# Interface mutations in a minibinder for small nuclear ribonucleoprotein E

## The starting design

The starting design is a 90-residue minibinder modelled against eukaryotic small nuclear ribonucleoprotein E, a subunit of the spliceosomal Sm ring. All structures and binding effects described here are model predictions, and experiments might show something different.

Target sequence: MSGRQQRVMVQPINVIFKNLQQKTKVVIWLYDNIEMRIEGRIIGFDEFMNIIMDDAAEVYVKDAKPRRELGRILLKGDNITLIQQVV

Starting binder sequence: MNFFEEDGPAQLYLTVPKPPRVKTREQYRKVRKLLKELVRELEEKGVEVIYVEETPEALQVLATLKSKEEYAVAEALFVKKAEEVFEVLR

A model of the two together, with the target as the first chain:
Amino acid sequence: MSGRQQRVMVQPINVIFKNLQQKTKVVIWLYDNIEMRIEGRIIGFDEFMNIIMDDAAEVYVKDAKPRRELGRILLKGDNITLIQQVV
Amino acid sequence: MNFFEEDGPAQLYLTVPKPPRVKTREQYRKVRKLLKELVRELEEKGVEVIYVEETPEALQVLATLKSKEEYAVAEALFVKKAEEVFEVLR
């Protein structure tokens, strides 16, 4: 008996990050803090969208606070809203 | 300098984790509707939507943009939809 799976439509993290250069800067929006975004480069990830970023920084909407460098960080996948890959 | 030729196509990715963010059936229905609207709006603007996925873990939309103009249009739609999702999940 096959379960009700949507496996045909489910290839989330690998599809997304296959098309990103790991050196490419991204901006990541967070559910828990809508005034702050994380800017940096993705250097690792897992199937739950937990993401390791290098050269990470806190960047605030409307310059509410100065940019703050964080170095290498882990972002929990359940806090990620939007990933923007920009040039 | 050609924005897209040197670094490949730009991408926009919106994800809505079901646990722990979607807690009720009503939130689920609203979020699902919002993401379908995003896809429709992107397609109406000629933006290529390459990935729409629903899993037990998340609802997701991925678009690939081929020019700065297309990126600006799509980004506005993604941002608006992300804000609407946030309001539903508040």

The binder lays its first strand alongside a strand of the target. Binder residues Q11, Y13 and T15 form backbone hydrogen bonds with target Q85, I83 and T81, respectively. Farther along the chain, binder P17 and P20 rest against target D78, and binder R21 lies against target Y31 while forming a salt bridge with target D32.

The binder's third helix covers a largely hydrophobic surface: F78 meets target L82, V79 and A82 meet target W29, and F86 meets target Y31 and I34. From the same helix, E75 forms a hydrogen bond with target Q84. Each variant below adds a single mutation to the best design so far and is compared with that design.

## Helix 1 and strand 2

The mutation D7->H, in the binder's first helix, is predicted to impair binding. The aspartate has no stable contact with the target, and the histidine variant cannot be placed on the target with confidence. No lost contact of the aspartate accounts for the result.

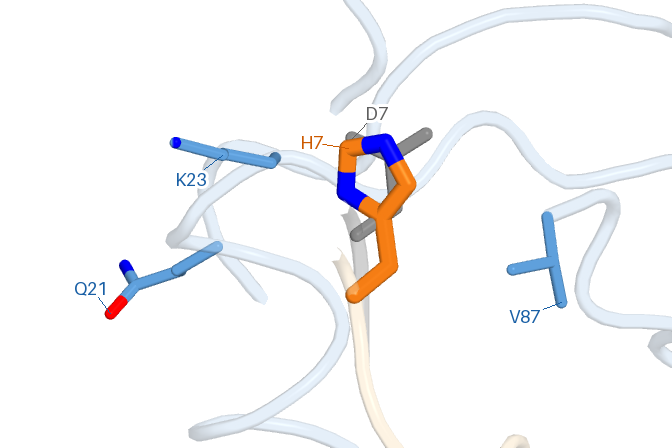
Binder mutation D7->H, with the old side chain in gray, the new one in orange, and target residues Q21, K23 and V87 in blue. Only one of the repeated predictions is pictured each time, with dashes for its possible hydrogen bonds; only those that persist from model to model count as bonds in the text.

D7->Y, at the same position, gives a predicted loss, and again the binding mode is uncertain. Both replacements exchange a small acidic side chain for a ring. The aspartate may contribute through its charge or by supporting the local fold, but this is only an inference.

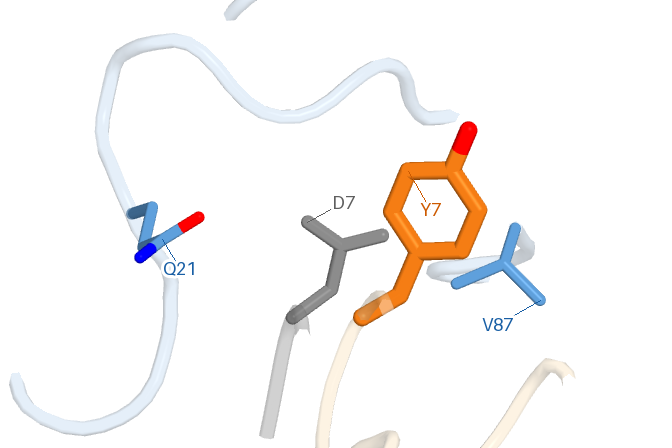
The D7->Y variant overlaid on the starting pose, with target Q21 and V87.

E54->L, in the binder's second strand, is strongly disfavored by the calculation. Like D7, the glutamate makes no persistent contact with the target, and the leucine variant yields no reliable complex. The mutation trades a charge for hydrophobic surface, but the contacts do not explain so large an effect.

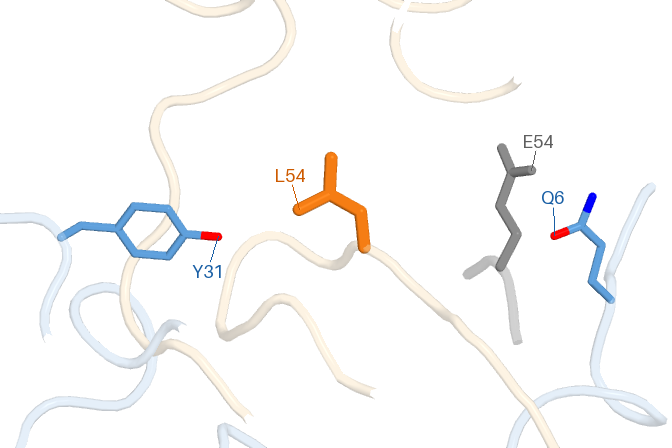
The E54->L variant superimposed on the starting pose, with target Q6 and Y31.

## Side chains of the pairing strand

L14->I, in the binder's first strand, is expected to hurt binding. The leucine rests against target T81 and lies between two binder residues that pair with the target backbone. Isoleucine is the same size but branches closer to the backbone, and with it the binder has no well-defined placement. Hydrophobicity alone therefore seems insufficient here.

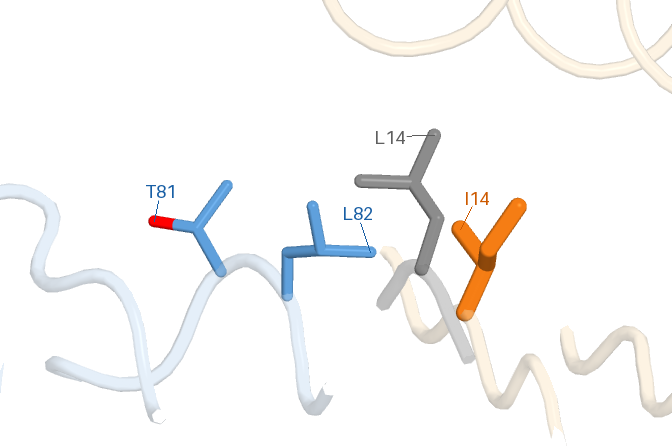
The L14->I variant overlaid on the starting pose, beside target T81 and L82.

Shortening the same side chain with L14->A brings a predicted loss. A methyl group probably cannot cover target T81 as leucine does, although the modelled complex is too uncertain to show this. Together, the two variants suggest that both the reach and the shape of leucine matter.

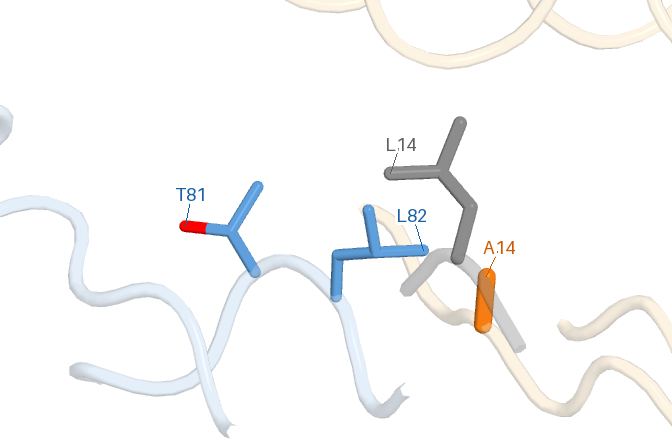
The L14->A variant laid over the starting pose, beside target T81 and L82.

The calculation disfavors L12->H, earlier in the same strand. Binder L12 lies against target Q84, whose side chain offers nonpolar methylene groups as well as an amide. A flatter, more polar histidine may suit that surface less well, though its own contacts cannot be assigned reliably.

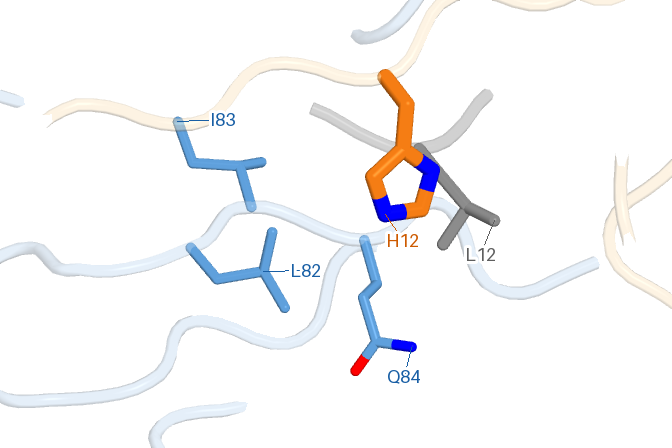
Binder mutation L12->H, with target L82, I83 and Q84.

V16->A, near the other end of the strand, is predicted to impair binding. The valine only grazes target Y31, and the alanine variant has no dependable binding mode. Because valine favors strand conformations more than alanine does, the loss may reflect a less stable strand as much as that small contact.

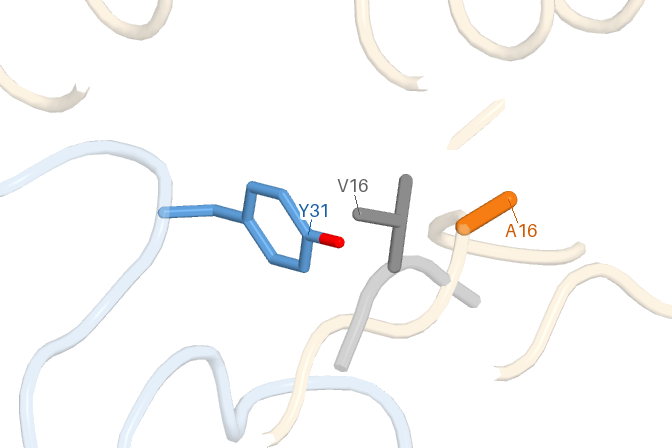
Binder mutation V16->A, with target Y31.

## The end of helix 3 and the binder's strands

F86->G, late in the binder's third helix, is expected to hurt binding. The phenylalanine ring lies against target loop residues Y31 and I34, whereas the glycine variant cannot be positioned reliably. Glycine removes the hydrophobic side chain and also tends to loosen helices, and either effect could contribute.

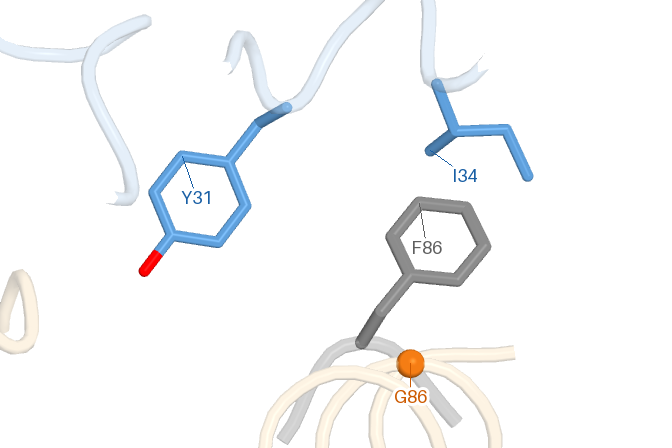
The F86->G variant overlaid on the starting pose, with target Y31 and I34.

A predicted loss follows L89->D, near the binder's C terminus. The leucine makes only marginal contact with target Y31, and with aspartate the arrangement of the complex is uncertain. A carboxylate may be a poor neighbor for the aromatic ring, but so light a contact offers limited evidence.

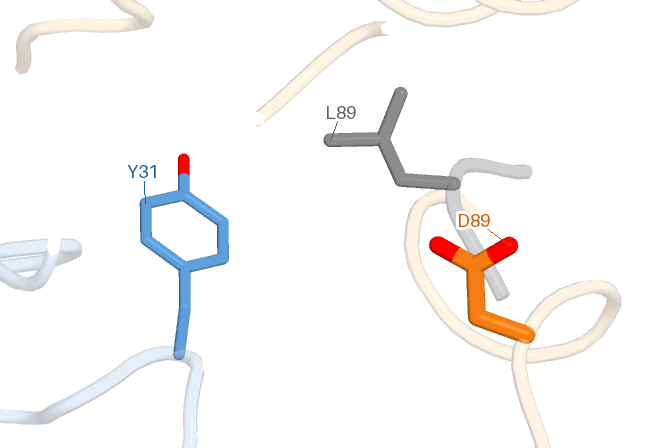
The L89->D variant superimposed on the starting pose, with target Y31.

Back in the second strand, E54->G produces a large predicted loss. The glutamate has no lasting target contact to lose, yet the glycine variant gives no credible placement. Since side chains as different as leucine and glycine fare similarly, removal of the glutamate may be the shared cause, perhaps through the binder's fold or overall charge.

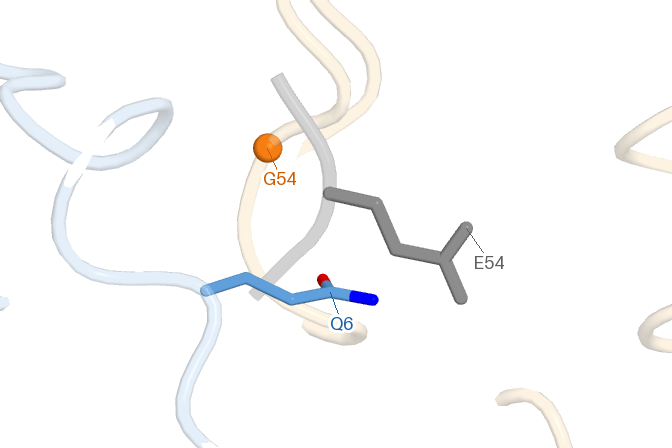
The E54->G variant laid over the starting pose, with target Q6.

F86->K, in the third helix, is disfavored by the calculation. Lysine keeps a long side chain but puts a charge where the ring met target Y31 and I34, and the resulting complex is poorly defined. Taken with the glycine variant, this suggests that the site needs nonpolar bulk.

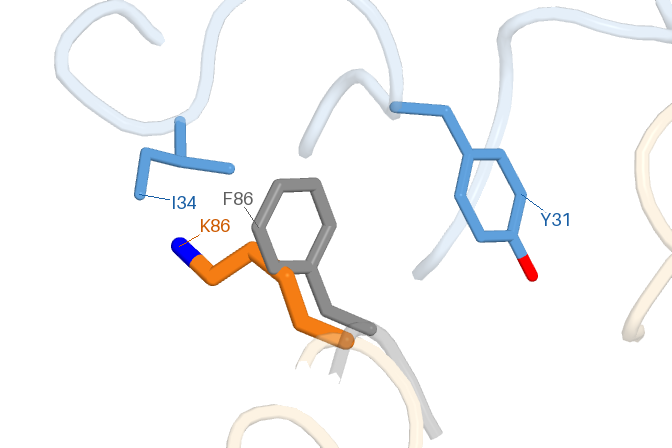
The F86->K variant overlaid on the starting pose, with target Y31 and I34.

Q11->R, early in the binder's first strand, is predicted to impair binding severely. The glutamine pairs with target Q85 through its backbone, a bond that arginine could make in principle, but the variant has no trustworthy placement. The backbone contact alone does not explain the loss, which may stem from added length or positive charge. The starting design remains the best design so far.

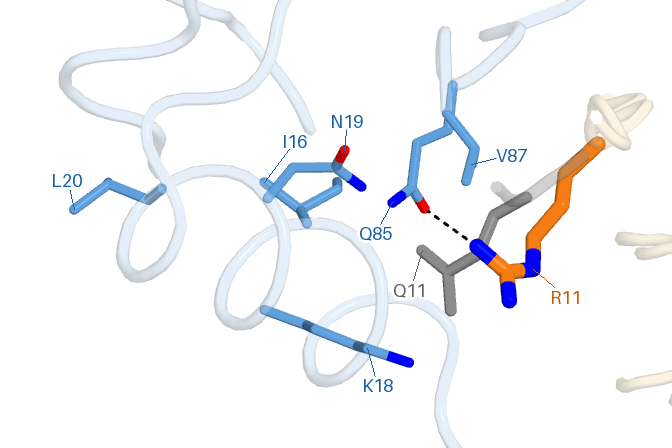
Binder mutation Q11->R, with target residues including K18, N19, Q85 and V87.

Y13->F, in the middle of that strand, gives a large predicted gain. Like the tyrosine, the phenylalanine lies against target I16, M49 and I83 and forms a backbone hydrogen bond with I83. Elsewhere, binder F4 gains a contact with target V87.

The two side chains differ only by a hydroxyl group, and their target partners are all hydrophobic. Burying a hydroxyl without a hydrogen-bond partner is costly, so phenylalanine plausibly keeps the fit of the ring while avoiding that cost. The mutation is carried forward, and this variant becomes the best design so far.

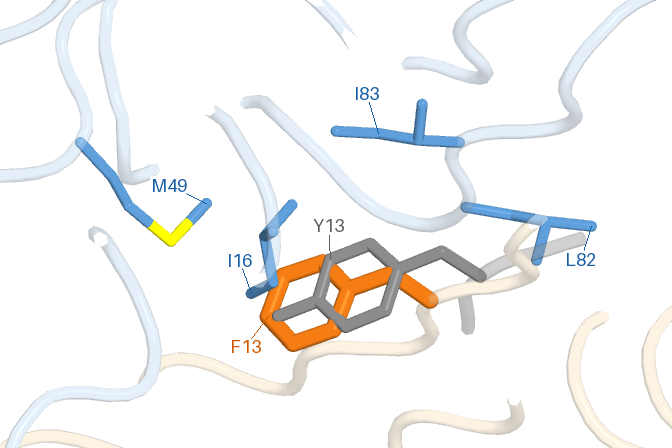
Binder mutation Y13->F, with target I16, M49, L82 and I83.

## Helices 2 and 3

A82->S, in the third helix of the F13 design, is expected to hurt binding greatly. Both alanine and serine touch target W29, but the binder shifts on the target. Binder F4 loses its contact with target V87, and binder L62 loses its contact with target I16. In exchange, binder F13 reaches target P12 and binder Y51 reaches target V10. A polar hydroxyl against the tryptophan may disturb how the helix sits, with consequences across the interface. Alanine is retained.

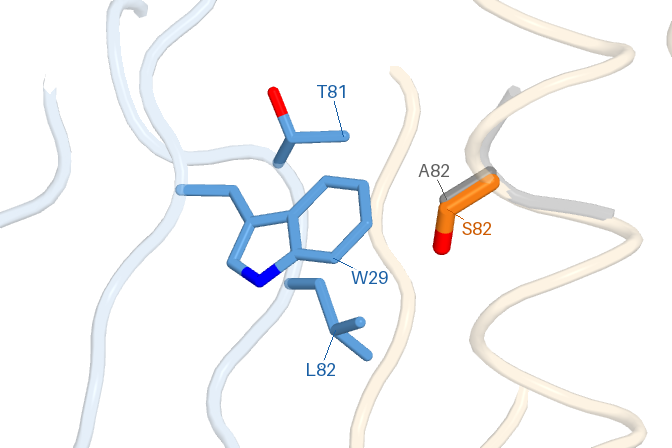
Binder mutation A82->S, with target W29, T81 and L82.

The calculation disfavors E43->N, in the binder's second helix. The glutamate brushes target Q5, whereas the asparagine has no consistent target contact. Binder F3 gains a contact with target Q85, which evidently does not compensate. The shorter reach or lost negative charge may matter, but these small contact changes give no clear explanation, and the mutation is not kept.

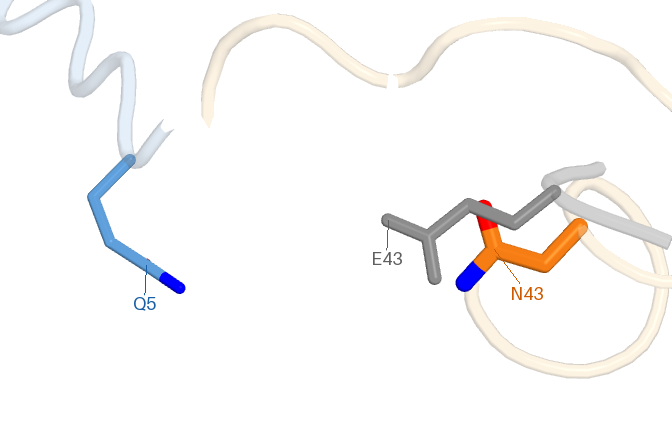
Binder mutation E43->N, with target Q5.

F86->L, in the third helix, is predicted to improve binding. In the best design so far, the phenylalanine touches target W29, L30, Y31, I34 and T81. Leucine keeps these contacts apart from L30, and binder A82 now also reaches target L82. A smaller, more flexible hydrophobic side chain may let the helix settle more comfortably while still supplying the nonpolar bulk that glycine and charged lysine do not. The mutation is carried forward.

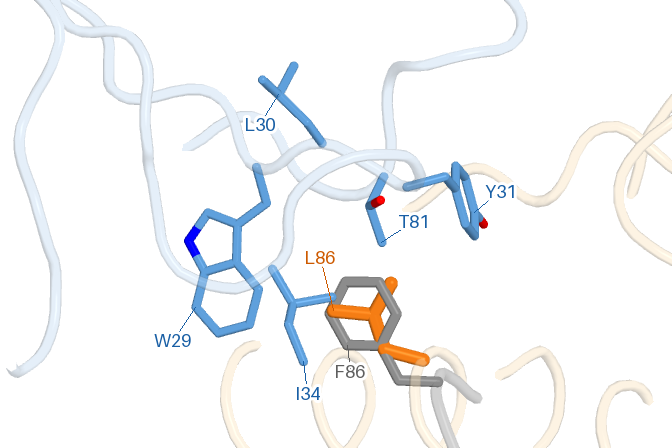
Binder mutation F86->L, with target W29, L30, Y31, I34 and T81.

## The resulting complex

The best design overall combines Y13->F and F86->L. It shows a large predicted gain over the starting design, and its interface is modelled with confidence.

Final binder sequence: MNFFEEDGPAQLFLTVPKPPRVKTREQYRKVRKLLKELVRELEEKGVEVIYVEETPEALQVLATLKSKEEYAVAEALFVKKAEEVLEVLR

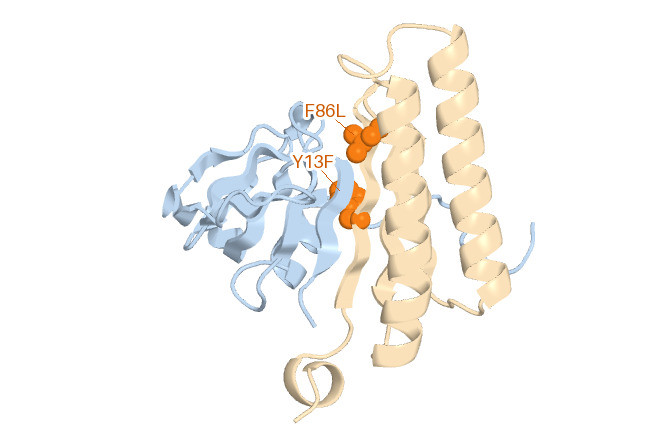
The whole final complex, with the target in pale blue, the binder in pale orange, and the side chains from Y13->F and F86->L as orange spheres.

## What the target asks of a binder

The predictions favor a binder strand that pairs with the target backbone from T81 to Q85, here through binder positions 11, 13 and 15. At position 13, facing target M49 and I83, they strongly prefer phenylalanine to tyrosine. Leucines at 12 and 14, glutamine at 11 and valine at 16 are each favored over the replacements tried.

In the binder's third helix, the predictions favor nonpolar side chains against target W29, Y31, I34 and L82, with alanine at 82 and leucine ahead of phenylalanine at 86. Binder F78 and V79 extend this surface, while binder R21 and E75 add polar links to target D32 and Q84. These supporting positions were not varied, so their preferences remain untested.

The calculation disfavors hydroxyl groups at binder positions 13 and 82, glycine or lysine at 86, aspartate at 89 and, strongly, arginine at 11. It also favors keeping the binder's acidic D7, E43 and especially E54, so a residue with little or no target contact should not be assumed free to change.